The target is an LpdD-like chaperone-like domain-containing protein from Saccharibacillus.

Target sequence: MARTYTYHSDAAQKEIVVERRDVGRDTLLIVTGGAAHIGAVSTAYMERGEVRVQTCVVPGHREQVLSEPAARRAARLLRRTVTVAMGIHYDGLTRAQIDEISAVVQRKIGERLEEPKN

Starting nanobody, numbered sequentially along its chain: QVQLVESGGGLVQAGGSLRLSCAVSGRTFSDYDVGWFRQAPGKEREFVATIDVKYGITLYADSVKGRFTISRDTAKNMVFLQMNSLKIEDTALYYCAVAQSYIGIRLYDPNAYDYWGQGTQVTVSS

Predicted starting complex, target first:
């Protein structure tokens, strides 16, 4: 049953949520907004001194546009395995609103990566 | 800048097949989706199918599942829509479209797409 999830710039500051959970020495980031779900999952890890990323995309979704670079960035900063699970959906988005959502997501992920404790 | 050219439309009798092509130019073959939409006279534009070019992940509208197949040729920067078992209600102007930047909106929604072709007509006769 579908609810309408209308985007509002003030709401993005409160409704886009980045949760950080430690999994032993590794990290899970859960990123949601609007109608929360999972549209893509990206896992980045260290291999032979380089970061590698693997992604699973749910059909009809494009969260990997942000989850892949976020996972890569987080693994570089933390020097550990990081999974980013991302699901963001709002109804009736314009191009400008989509750009704004992307910027908020990137900023909030950065903020969670810089926090000393979850 | 991305440019899209559809081809392969035409007149076909019910039960027949057509293959549409979408030539994508003006960019390297990378992480984007190509979708097909259609619009019959007096109706709203309708999602048909989409393919994630990097991963090959597909989604189909229920009305075309099992009859239509979307595929890609990465070497030629082309996406195809194979349409089998065509029905009169498949008659429409068919558009291809590219999504590369958008999140937060589903690929069955036309607003997810950055660039659109001009369309190719498919007419199915009895």

All structures and binding effects here are predictions, not measurements, and may be mistaken.

Problem. The starting nanobody, our first template, receives K to R at position 54, L to I at 59, S to N at 101 and G to Q at 104. In CDR2, K54 salt-bridges target E68 and L59 rests on target P59. In CDR3, S101 grazes target R62 and V65, and G104 hydrogen-bonds to target Y90, backbone to backbone. In what direction, if any, does predicted binding move?

Solution. Sharply downward, so the template stays. No reliable complex emerges, and no single mutation can be blamed.

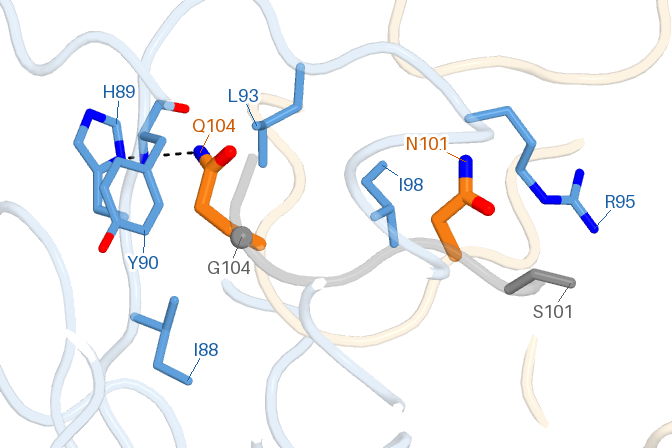
Binder G to Q at 104 and S to N at 101 near target Y90 and R95, with old side chains gray, new ones orange and target residues blue. Only one of the repeated predictions is pictured each time, with dashes for its possible hydrogen bonds; only those that persist from model to model count as bonds in the text.

Problem. Binder I105, in CDR3, lies against target L93. Does I to G at position 105 make the binder stick better?

Solution. Yes, predicted binding improves, and this becomes the template. G105 only brushes target G60, I88 and H89. Binder D31 gains a salt bridge to target R62, while binder Y102 and I103 lose packing against target R95 and V65, respectively. Glycine may let the loop settle more comfortably.

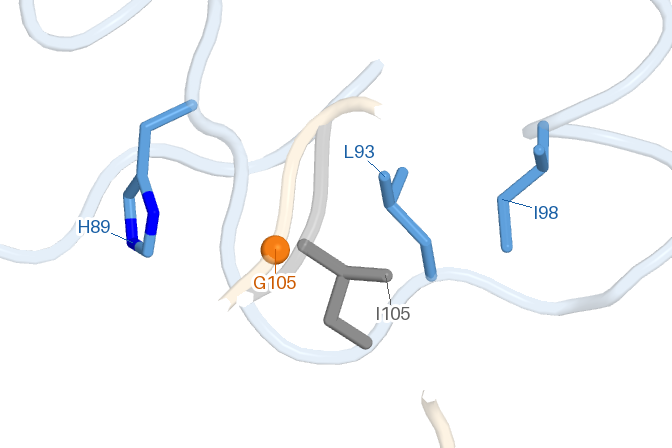
Binder I to G at 105, with target H89, L93 and I98.

Problem. This trial combines I to L at position 57, Q to E at 100, R to F at 106 and Y to G at 113. Binder I57 contacts target V57 and P59, Q100's backbone bonds to target R62, and Y113 skims target R95. Binder R106 lies against target H37, H61 and H89, hydrogen-bonding to the last. Is binding predicted to strengthen or weaken?

Solution. To weaken greatly, and the template is kept. The variant cannot be placed reliably, leaving the cause unclear.

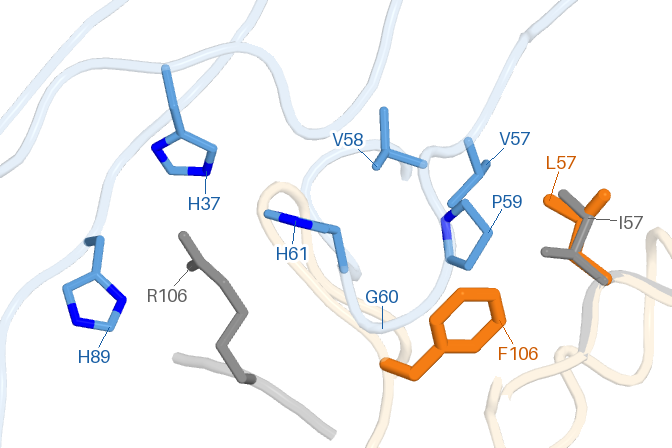
Binder R to F at 106 and I to L at 57, overlaid on the template's pose near target H37, P59, H61 and H89.

Problem. Binder G104 now bonds through its backbone to target H89 and Y90. Which way, if any, does G to Y at position 104 move predicted binding?

Solution. Far downward, with no dependable pose, so glycine stays. The loop as arranged in this template may be unable to accommodate the ring.

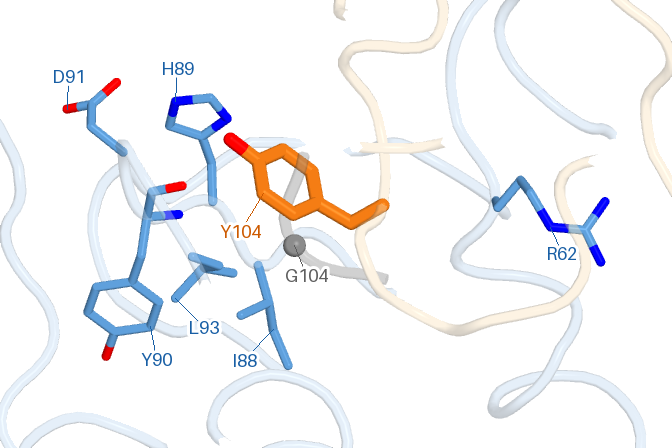
Binder G to Y at 104, overlaid on the template's pose near target I88, H89 and Y90.

Problem. Binder L59 touches target P59, and G104 bonds to target H89 and Y90. Does L to Y at position 59, with G to D at 104, improve binding?

Solution. No, predicted binding is much worse, and both are dropped. Burying an aspartate could be costly, but without a trustworthy pose that is conjecture.

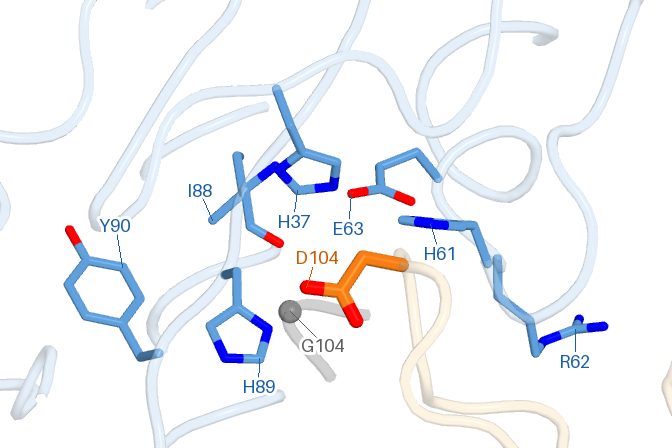
Binder G to D at 104, overlaid on the template's pose near target E63, H89 and Y90.

Problem. Binder Y32, in CDR1, grazes target R62, while G104 bonds to target H89 and Y90. Are Y to R at position 32 and G to A at 104 predicted to strengthen or weaken binding?

Solution. To weaken it severely, so neither is kept. The pose is uncertain. Repulsion from target R62 and lost glycine flexibility are both possible causes.

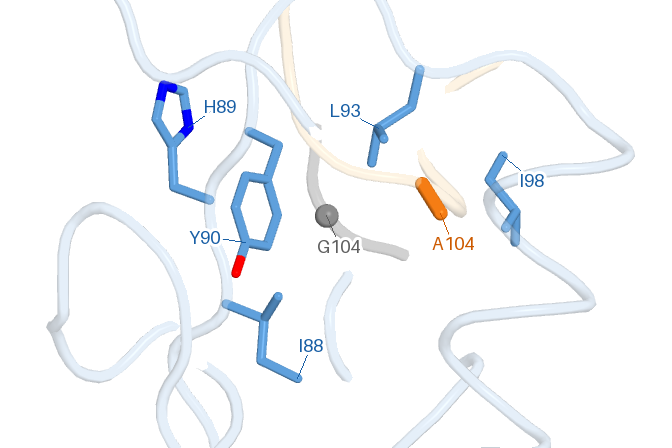
Binder G to A at 104, with target I88, H89 and Y90.

Problem. Take Y to W at position 55, L to E at 59, N to Y at 111 and D to V at 114. Binder Y55 rests on target T55 and V57 and hydrogen-bonds to target E68, and L59 meets target P59. Binder N111 brushes target R95, which binder D114 salt-bridges. Where does predicted binding go?

Solution. Steeply downward, and the template stands. No convincing complex forms. Valine cannot keep the salt bridge, though any of these mutations could contribute.

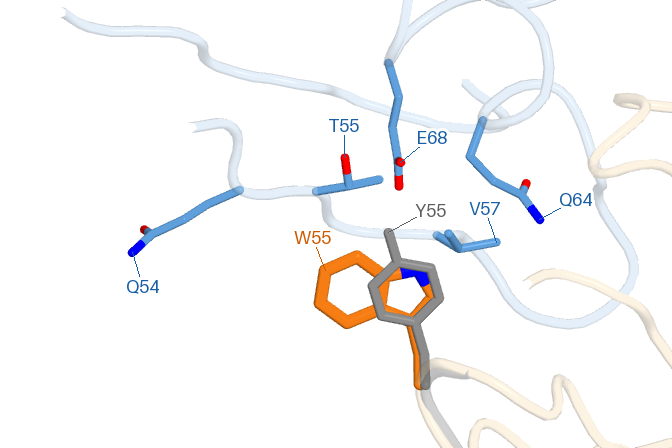
Binder Y to W at 55, overlaid on the template's pose near target T55, V57 and E68.

Problem. Next come D to E at position 52, Y to T at 55, Y to F at 102 and G to S at 104. Binder D52 hydrogen-bonds to target Q64, Y55 to target E68, and G104 to target H89 and Y90. Binder Y102 lightly touches target R62, R95 and I98. Does the variant hold on better?

Solution. No, predicted binding is far worse, and the set is discarded. There are no reliable contacts to explain why.

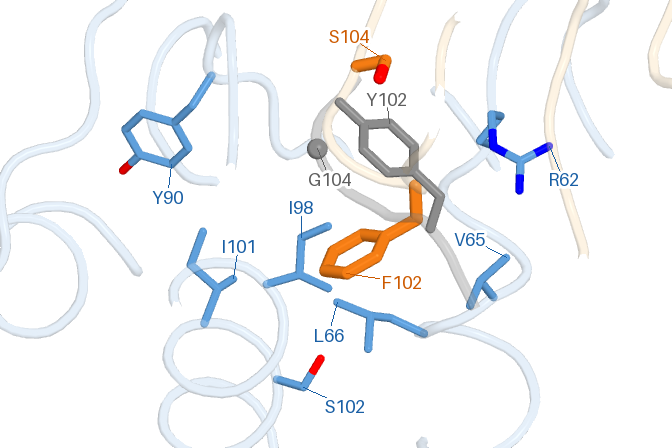
Binder Y to F at 102 and G to S at 104, with target R62, Y90 and I98.

Problem. Binder T58 just reaches target P59, as binder A99 does target R62. Should T to R at position 58, with A to K at 99, strengthen or weaken binding?

Solution. The pair is predicted to weaken it greatly, leaving the template unchanged. No firm pose results, though lysine near target R62 might be repelled.

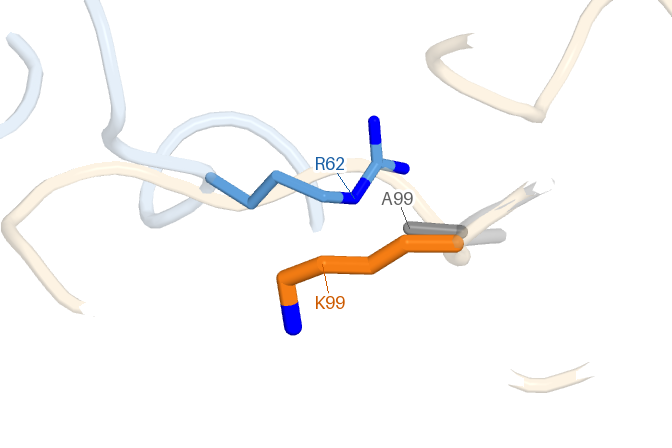
Binder A to K at 99, overlaid on the template's pose beside target R62.

Problem. Binder Y55 contacts target T55 and V57 and hydrogen-bonds to target E68. In what direction, if any, does Y to R at position 55 move predicted binding?

Solution. Upward, giving a new template. R55 lies along target V57 and Q64 and salt-bridges E68. Binder Y102 gains packing with target L66, and R106 a bond to target H61. Losses include binder K54's bridge to target E68 and binder D52's bond to target Q64. Arginine probably suits this spot because its long chain packs while its charge complements the glutamate.

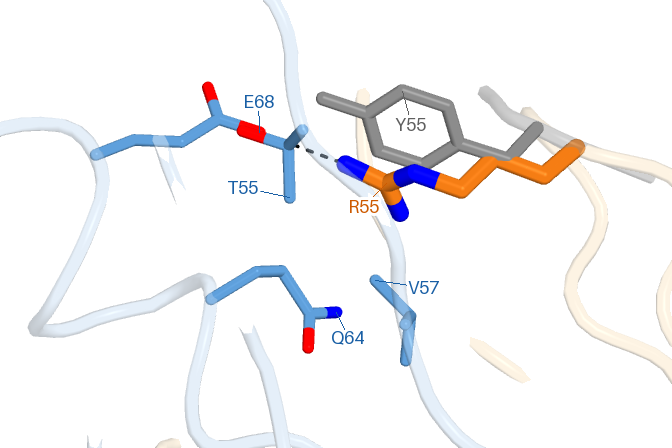
Binder Y to R at 55, with target T55, V57, Q64 and E68.

Problem. Consider A to L at position 99, S to T at 101, Y to W at 102 and G to T at 104. Binder A99 grazes target R62, S101 bonds to target R62 and R95, and G104 to target H89 and Y90. Binder Y102 sits among target E63, V65, L66, I88 and I98, bonding to I88's backbone. Does binding improve?

Solution. No, it is predicted to be much worse, and nothing carries forward. L99 meets target R62, W102 reaches target I101 and S102, and T104 bonds to target I88. However, the backbone bond to target Y90 disappears, as do binder R106's bonds to target H61 and H89. These losses may outweigh the new contacts.

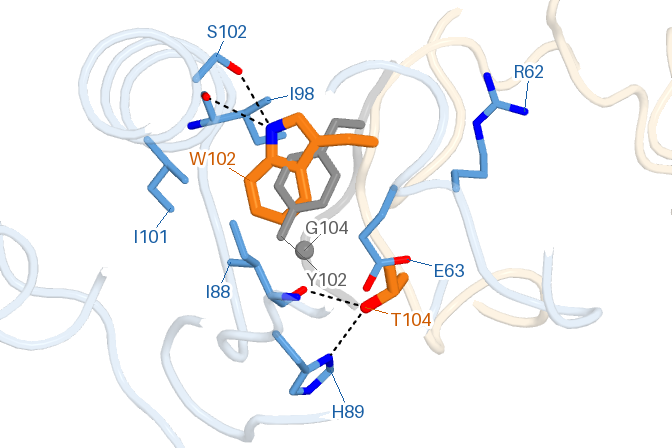
Binder Y to W at 102 and G to T at 104, with target I88, H89, I98 and S102.

Problem. Binder Q100 hydrogen-bonds through its backbone to target R62. Is Q to I at position 100 predicted to strengthen or weaken binding?

Solution. Neither: predicted binding stays about the same, and Q100 remains. Isoleucine preserves the backbone bond, which likely explains the tolerance despite some reshuffled hydrogen bonds nearby.

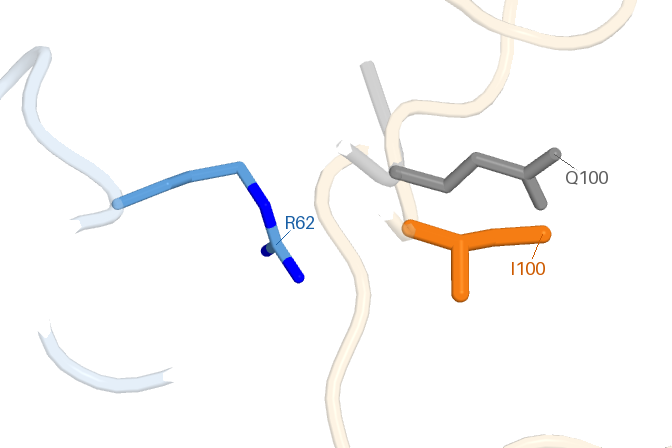
Binder Q to I at 100, beside target R62.

Problem. Binder Y102 covers a largely hydrophobic patch including target V65, L66, I88 and I98. Which way, if any, does Y to Q at position 102 shift predicted binding?

Solution. Downward, so the template keeps tyrosine. Q102 bonds through its backbone to target R62 but packs only against target I98, probably leaving the patch underfilled.

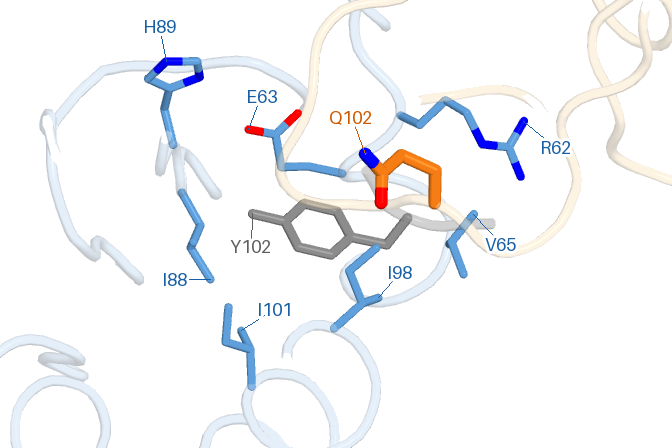
Binder Y to Q at 102, with target R62, V65, I88 and I98.

Problem. This trial makes I to V at position 57, S to F at 101, G to Y at 104 and R to H at 106. Binder I57 touches target V57 and P59. Binder S101 bonds to target R62 and R95, G104 to target H89 and Y90, and R106 to target H61 and H89. Does the binder stick better?

Solution. Yes, predicted binding improves, and all four enter the template. Y104 keeps the backbone bond to target Y90, nestles among target I88, L93, I98 and I101, and hydrogen-bonds to target S102. V57 rests on target P59, F101 on target R95, and H106 on target G60 and H61. Binder Y102 withdraws from target E63, V65 and L66. Since Y104 alone fared badly in an earlier template, its fit presumably depends on the residues around it.

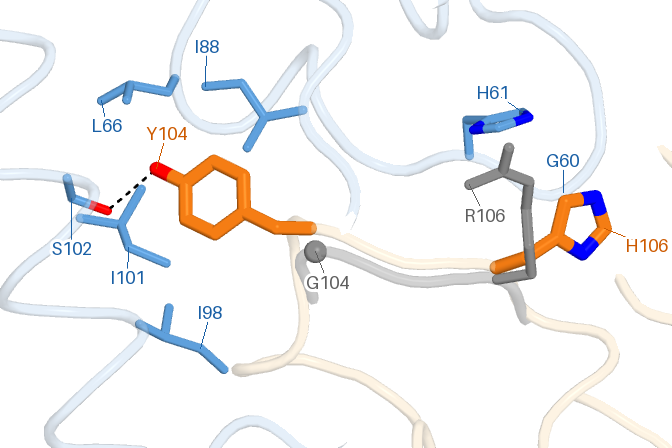
Binder G to Y at 104 and R to H at 106, with target G60, H61, I88, I98 and S102.

Problem. Binder D52 now only skims target V57 and Q64, while Y102 touches target I98 and bonds through its backbone to target R62. Are D to N at position 52 and Y to Q at 102 predicted to strengthen or weaken binding?

Solution. To strengthen it, and both are kept. N52 grazes target Q64, and Q102 retains both of tyrosine's contacts. Binder Y104 gains a backbone bond to target H89, while R55 loses packing with target V57. With Y104 filling the hydrophobic patch, a ring at 102 may be dispensable, although neither mutation can be credited separately.

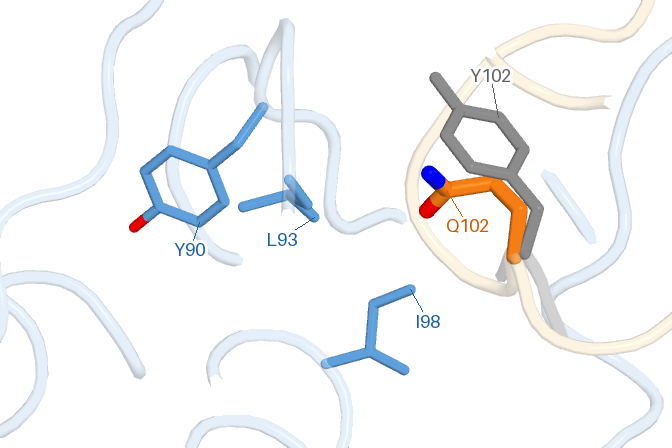
Binder Y to Q at 102, with target Y90, L93 and I98.

This last template is the best design overall, with a confidently modelled interface and far better predicted binding than the start: QVQLVESGGGLVQAGGSLRLSCAVSGRTFSDYDVGWFRQAPGKEREFVATINVKRGVTLYADSVKGRFTISRDTAKNMVFLQMNSLKIEDTALYYCAVAQFQIYGHLYDPNAYDYWGQGTQVTVSS

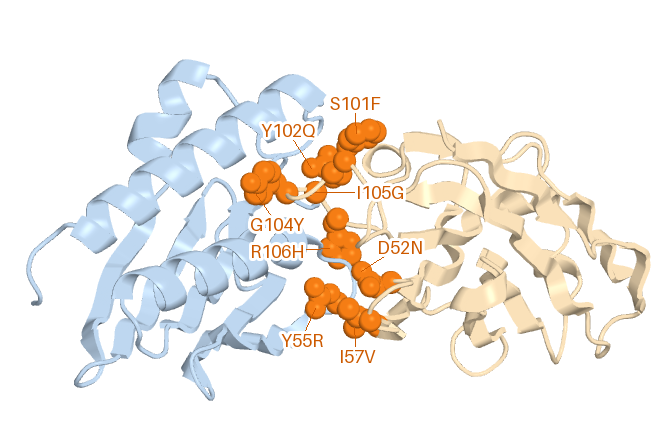
The final complex, with the target pale blue, the binder pale orange and side chains that differ from the start as orange spheres.

The predictions favor a binder whose CDR3 sets an aromatic side chain against target I88 and I98. In the best design this is Y104, accompanied by F101, Q102, a flexible G105 and H106. Backbone hydrogen bonds tie binder 104 to target H89 and Y90, binder 107 to target G60, and binder 99, 100 and 102 to target R62. Around these, the models favor complementary charges, with acidic binder D33 facing target R62 and basic K54 and R55 facing target E68, plus aliphatic side chains at binder 57 and 59 against target P59.

The predictions argue against removing the ring at binder 102 before another fills the patch, and against replacing G104 without suitable neighbours. More tentatively, they disfavor adding positive charge beside target R62 or giving up the backbone bond to target Y90.